# Mutating a helical minibinder against a Polyangiaceae Tsi6 domain-containing protein

The target, a Tsi6 domain-containing protein from Polyangiaceae (possibly just one domain of it): MARPLIASREEFFRMLAETSAELDDLVKREPTHPCWRGIQEQLRAMTFWSAQGDPTPEQQGRINIGLIVVRELEPAETPELADLNSRLHLLNYAWRYWPPGK

The starting minibinder, 67 residues long: MVSKEELEELKKKMESTFERFKREFEEAIEEAKDDEEKREELKADKEDVLENMWNEWQKVLKRLEAQ

Here is the predicted structure of the unmutated complex.
Amino acid sequence: MARPLIASREEFFRMLAETSAELDDLVKREPTHPCWRGIQEQLRAMTFWSAQGDPTPEQQGRINIGLIVVRELEPAETPELADLNSRLHLLNYAWRYWPPGK
Amino acid sequence: MVSKEELEELKKKMESTFERFKREFEEAIEEAKDDEEKREELKADKEDVLENMWNEWQKVLKRLEAQ
């Protein structure tokens, strides 16, 4: 079943928290991976900024997780990575074209 | 600095990812075949998402080609 766009701010915050926790774990398990720490930092920035209100255009522009994923993590070699990549793309899009849903 | 080979690889990955998102939308639209309002919403989302992704990626490619 295809994953649609993030449909609400509530869905965005839930997915962001879950994905950020996953990235924290990946950084611990693979601390030398070329892109986990960079993605972790951007997820943490989104968490911090979104707690303060809607993102500003500058904050939106500082997130390029989608490019990192395409450049470094695709094609996915496992279903688990494919699912992570999908969630990263969804979060990246929702942030850059805020708000999710409407 | 990005080599010509690296740029071509990135283009292929972008195209593959674009096609995957397109297929995911098409599958969601087919699954909603009994809900006309949801189908129209998904079609509009598909057009917006694919256009936005393509335009952003073209800008990235132009910047890298200019280096």
């Amino acid at each position: 079943m295809a994953r649609p766009l993030i449909a609400s701010r509530e869905e965005f915050f839930r997915m962001l928290a879950e994905t950020s926790a996953e990235l924290d774990d990946l950084v611990k398990r693979e601390p030398t991976h070329p892109c986990w720490r960079g993605i972790q930092e951007q997820l943490r920035a989104m968490t911090f900024w979104s707690a303060q209100g809607d993102p500003t255009p500058e904050q939106q522009g500082r997130i390029n997780i989608g490019l990192i994923v395409v450049r470094e993590l695709e094609p996915a070699e496992t279903p688990e990575l494919a699912d992570l990549n999908s969630r990263l793309h969804l979060l990246n899009y929702a942030w850059r074209y805020w708000p999710p849903g409407k | 600095m990005v080599s010509k080979e690296e740029l071509e690889e990135l283009k292929k990955k972008m195209e593959s990812t674009f096609e995957r998102f397109k297929r995911e939308f098409e599958e969601a639209i087919e699954e909603a075949k009994d809900d006309e309002e949801k189908r129209e919403e998904l079609k509009a989302d598909k057009e917006d998402v694919l256009e936005n992704m393509w335009n952003e990626w073209q800008k990235v490619l132009k910047r890298l080609e200019a280096q």

The binder met the target with two helices. Helix 1 ran past target V70, R71 and E74, then H89, and on to the target's N-terminal loop. Helix 2 ran back from L5 in that loop, across target Y93, R96 and Y97, to target L67.

All structures and binding changes here were predicted, not measured. Every mutation was in the binder, and each mutant was built on and compared with the working design, meaning the best one up to that point.

## The face over the target's helices

Binding after R20Y and F21Y was predicted to be much weaker. In helix 1, R20 had formed a salt bridge with target E74, and F21 had rested against target H89. Tyrosine cannot supply arginine's charge, which may have mattered, but the mutant could not be placed reliably on the target, so its contacts were unknown.

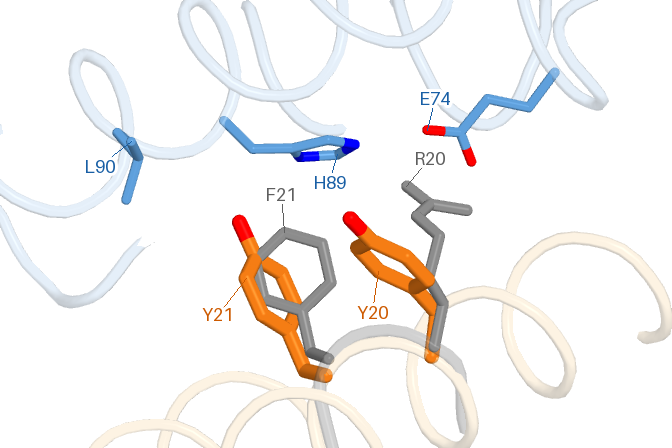
R20Y and F21Y overlaid on the earlier pose, with old side chains in gray, new ones in orange, and target E74, H89 and L90 in blue. Dashes in these pictures mark polar contacts in a single prediction; the text follows the consensus of the predictions, so the two can differ.

In simulations of the complex, the N52A and W57F mutant bound far less favorably than the working design. In helix 2, N52 had hydrogen-bonded to target Y93 and touched Y97, while W57 had leaned on target V70. Both side chains became smaller, but without a trustworthy pose the loss could not be traced to either.

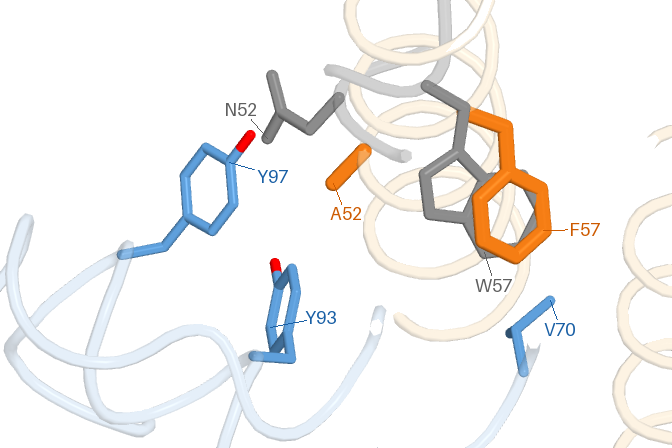
N52A and W57F beside target V70, Y93 and Y97.

Computed scoring placed L10K, F21L and D48Y together far below the working design. Binder L10 had lain against target R71, F21 against target H89, and D48 had only grazed target Y93. A lysine near that arginine could be repelled, although no dependable structure emerged to support the idea.

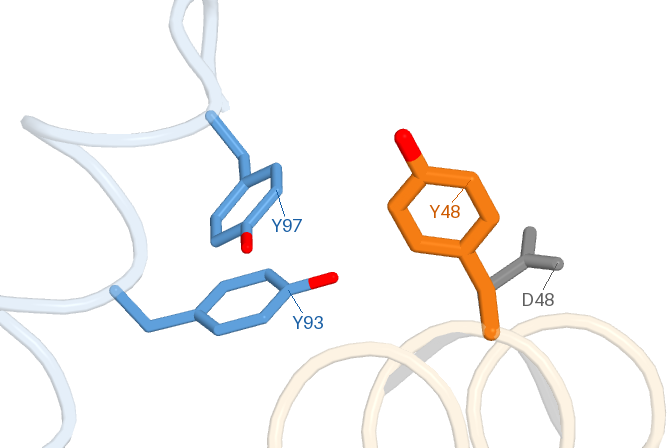
D48Y overlaid on the earlier pose, near target Y93 and Y97.

Following K38E and W57F, predicted affinity increased. Position 38 in helix 2 had no lasting target contact with either charge, and the smaller ring of F57 still covered target V70. Elsewhere, binder E24 picked up target P4, and binder T17 stopped packing against target E74. These shifts did not clearly explain the gain, but they showed that W57F could be tolerated with a different partner. Both mutations entered the working design.

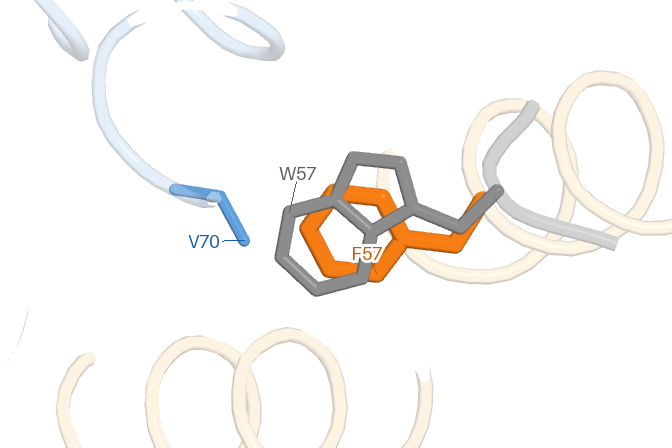
W57F next to target V70.

## Along the two binder helices

L42V with E56I was expected to weaken binding sharply. In helix 2, L42 had packed against target R3, while E56 had made a salt bridge to target R96 and a hydrogen bond to target Y97. Isoleucine can form neither of those bonds, a plausible cost, though the mutant's placement was uncertain and L42V may have contributed.

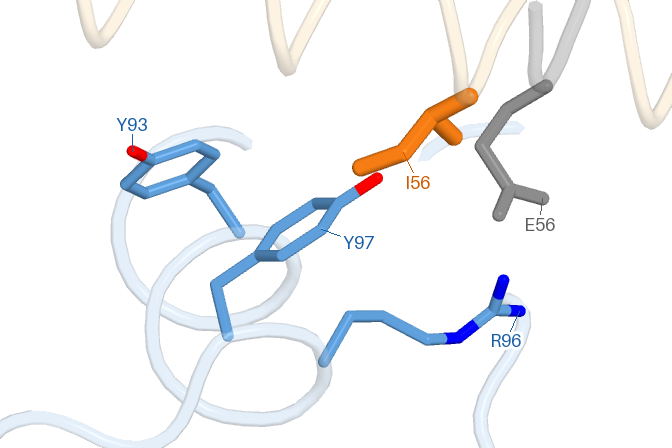
E56I with target Y93, R96 and Y97.

The modelled effect of F25M and A28S was strongly detrimental. Late in helix 1, the F25 ring had sat on target P4, whereas methionine only brushed target L5. Position 28 stayed at the fringe of that loop. Binder R20 gained a hydrogen bond to target S86, but T17 lost its bond to target E74. A flexible chain may have supported the loop less well than a ring.

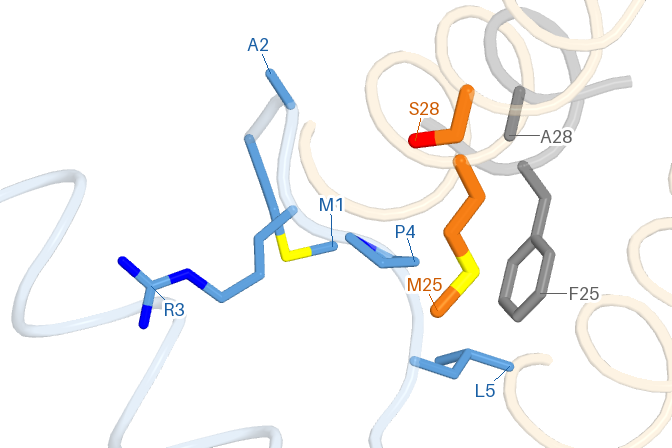
F25M and A28S along target M1 through L5.

After R20H, A28V and N52M, predicted binding was much weaker. Histidine is shorter than arginine and mostly neutral, so it was unlikely to preserve the salt bridge to target E74. Binder A28 had skimmed target A2 and P4, and N52 had engaged target Y93 and Y97. The new complex was too uncertain to interpret.

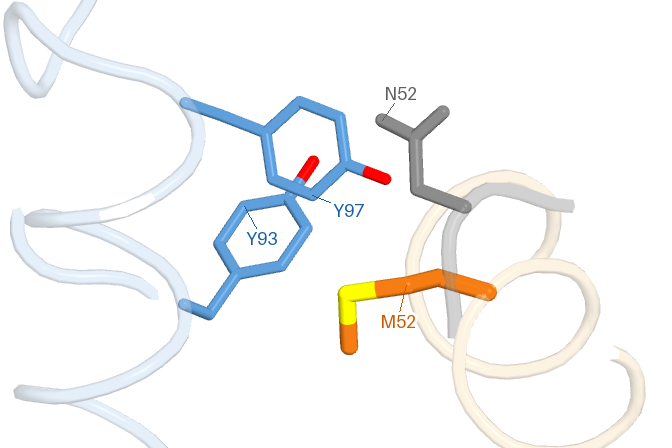
N52M beside target Y93 and Y97.

In simulations, the L10F and D48E mutant bound much less favorably than the working design. F10, early in helix 1, kept the contact with target R71 and added V70, while E48 in helix 2 remained marginal to target Y93. Binder A28 replaced E24 against target P4. The contacts offered no clear reason for so large a drop.

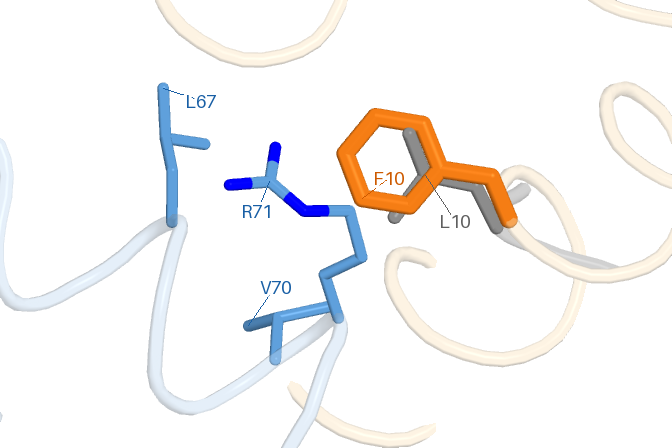
L10F near target L67, V70 and R71.

Scoring of L10M, F25M and E41Y put their predicted binding far below the working design's. The old residues had provided packing against target R71, packing against target P4, and a salt bridge to target R3, respectively. No reliable pose was found. F25M had now appeared in two poor mutants, though never alone.

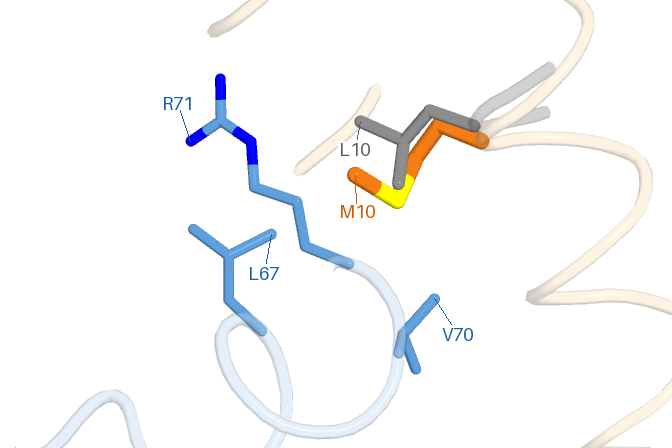
L10M near target L67, V70 and R71.

## The region around target L67 to E74, and the binder's outer surface

With A44K and V60E, computed affinity rose relative to the working design. Both lay in helix 2, where position 44 stayed clear of the target. E60 packed against target L67 as valine had, and binder F57 now reached that leucine too. Glutamate has methylene groups for packing, and its charge may have suited nearby target R71, but neither mutation was tested alone. Both were carried forward.

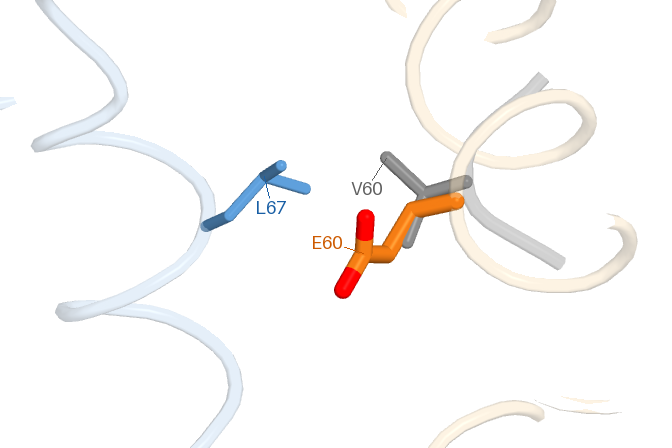
V60E against target L67.

K13E, R20K and F25W were expected to weaken binding greatly. In helix 1, K13 had packed against target V70 and E74 and hydrogen-bonded to the backbone of target R71 and E74. E13 hardly reached this patch, and K20 did not retain arginine's salt bridge to target E74. W25 covered both P4 and L5 of the target, but the lost polar contacts probably outweighed any benefit.

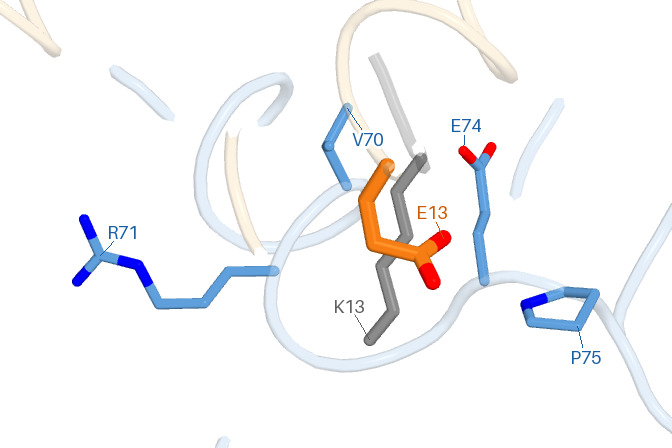
K13E with target V70, R71, E74 and P75.

The predicted effect of K12R and E47K was roughly neutral. Neither position, in helix 1 and helix 2 respectively, held a steady target contact before or after, which may be why even a charge reversal mattered little. The pair was not kept.

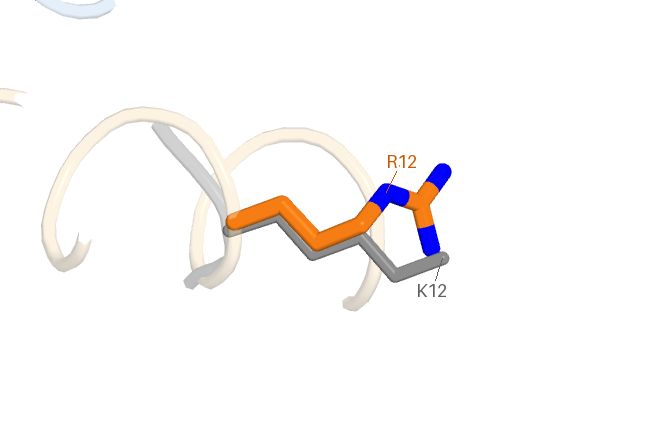
K12R, with no target residue close enough to draw.

## Helix 2 and the two N-termini

Modelled binding after L42Q and E56D was much weaker. Q42 gave up leucine's contact with target R3. D56 kept the salt bridge to target R96 and the hydrogen bond to target Y97, but no longer packed against the arginine. Binder K13 and T17 also lost hydrogen bonds to target E74. Conserving the charge at 56 was not enough here, perhaps because reach mattered, or because 42 needed to stay hydrophobic.

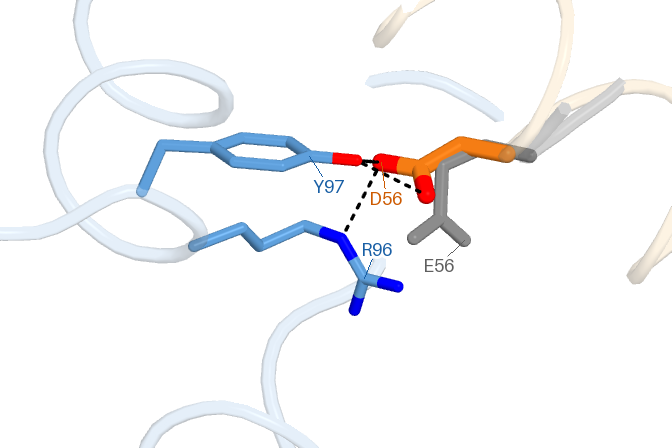
E56D facing target R96 and Y97.

In simulations, the M1S and M53L mutant bound about as favorably as the working design. Neither the binder's first residue nor position 53 in helix 2 engaged the target consistently in either form. Packing shifted around target P4 and L5 without apparent benefit, and the working design stayed unchanged.

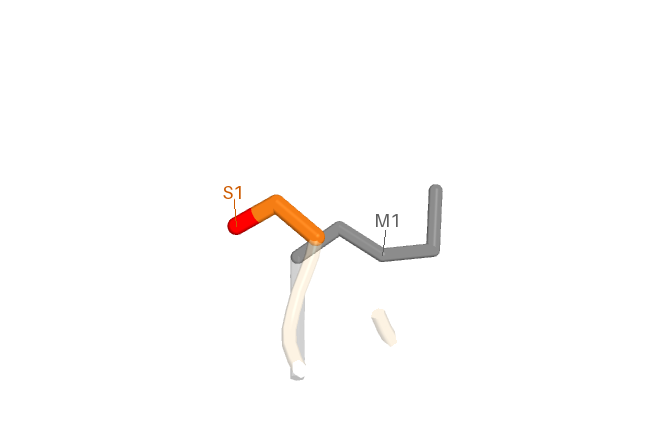
Binder M1S, with no target residue close enough to draw.

Computed scoring put A28V, L42I and D45N far below the working design. V28 made fuller contact with target P4, and I42 moved from target R3 to L5. N45 still lay against target L5, but the neutral amide lacked aspartate's salt bridge to target R3. Releasing that arginine may have been costly. Helix 1 also changed its contacts, with K13 and T17 leaving target V70 and T17 losing its hydrogen bond to target E74.

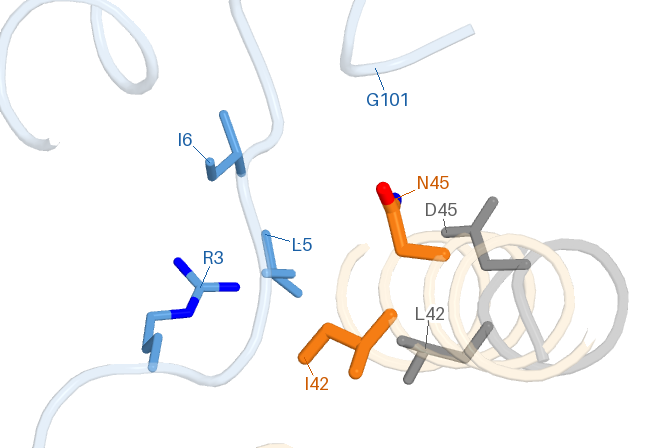
D45N and L42I with target R3, L5, I6 and G101.

Following E31W and D45V, predicted affinity fell steeply. E31 in helix 1 had hydrogen-bonded to the backbone of target M1, while tryptophan found no stable partner. V45 kept target L5 but lost the salt bridge to target R3, and binder K13 and T17 lost the same contacts as in the previous mutant. Together, the two mutants suggested that the charge at 45 mattered in this working design, though neither isolated it.

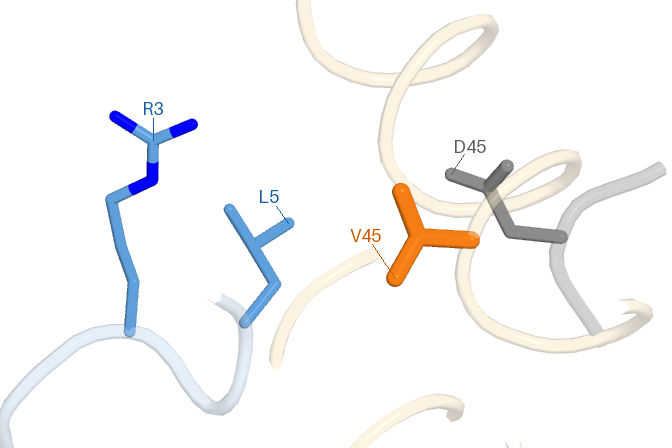
D45V beside target R3 and L5.

## The central patch, from target S86 to Y97

F21L, E41L and N52A were expected to improve binding. L21 packed against target S86, where phenylalanine had contacted target H89. L41 exchanged a salt bridge with target R3 for hydrophobic contact with target L5. A52 lost the hydrogen bond to target Y93 but stayed against both that ring and target Y97. In helix 1, L10 and M14 took over target V70 from K13 and T17.

Better nonpolar fit may have paid for the lost polar bonds, and all three mutations were kept. F21L and N52A had each appeared in a much poorer mutant, so a bad combination was weak evidence against its individual members.

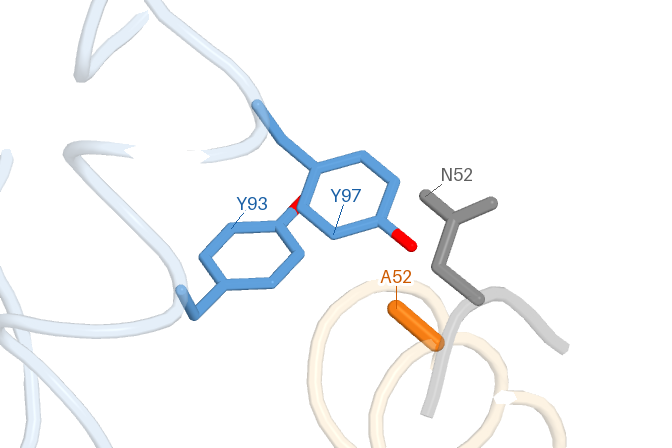
N52A against target Y93 and Y97.

The computed effect of R20Y, E24D and L41V was severely detrimental. R20 had combined its salt bridge to target E74 with packing against target A82 and a hydrogen bond to target S86. Y20 still touched E74 and S86 and hydrogen-bonded to the former, but offered no charge. D24 kept its bond to target S86 while losing target M1, and V41 withdrew from target L5, only grazing A7. Lost charge and shorter reach were both plausible causes.

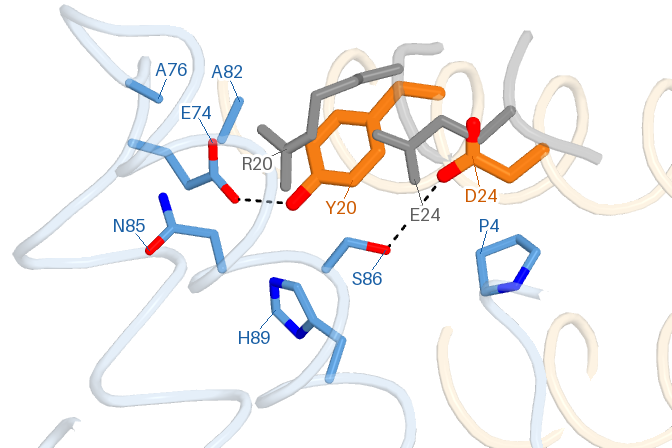
R20Y and E24D amid target P4, E74, A82, S86 and H89.

Binding after M1S and M53L, now made on the updated working design, was predicted to be about the same. The binder's first residue remained free of steady contacts, and either side chain at 53 only skimmed target H89. Neither mutation was kept.

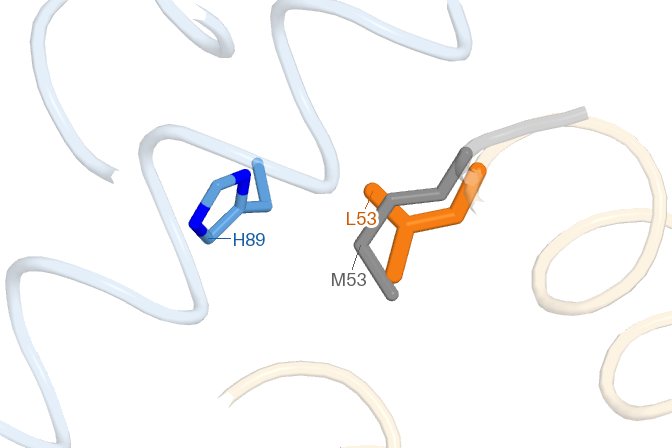
M53L near target H89.

## The whole interface

The best design carried F21L, K38E, E41L, A44K, N52A, W57F and V60E. Its predicted binding was far better than the starting design's, and its interface was modelled with confidence.

Its sequence: MVSKEELEELKKKMESTFERLKREFEEAIEEAKDDEEERELLKKDKEDVLEAMWNEFQKELKRLEAQ

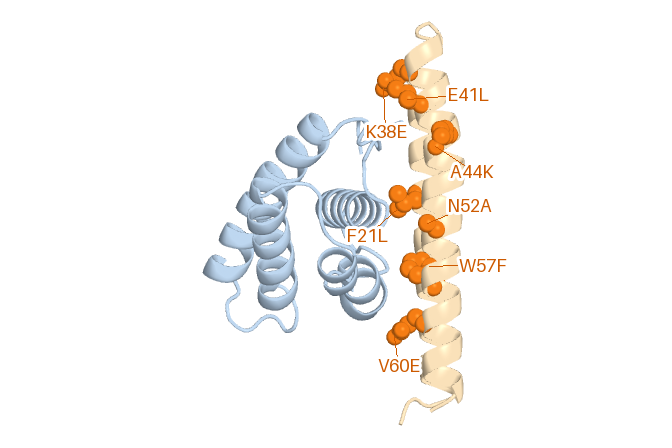
The final complex, with the target in pale blue, the binder in pale orange, and side chains that differ from the start as orange spheres.

On helix 1, the predictions favored lysine at 13, donating a hydrogen bond to the backbone of target R71, and arginine at 20, spanning target E74 and S86. Every mutant that replaced R20, whether with tyrosine, histidine or lysine, fared much worse. On helix 2, they favored acids facing the target's arginines. Binder E56 paired with target R96, and in the final model E38 paired with target R3 and E60 with target R71, although those last salt bridges had not been evident when the mutations first went in.

Between these polar anchors, the favored residues were nonpolar. Binder L10, M14 and F57 surrounded target V70, and L21 met target S86. Binder F25, A28, L41 and L42 covered target P4 and L5, while V49 and the small A52 lay against target Y93.

The predictions argued against combinations that removed the charge at binder 20, 45 or 56, reversed it at 13, or replaced L10, F25 or L42, even conservatively. Mutants confined to positions with little or no target contact made little difference. Since mutations always came in groups, each preference is an inference, but overall the models favored well-placed charged side chains around close hydrophobic packing against target V70, Y93 and the N-terminal loop.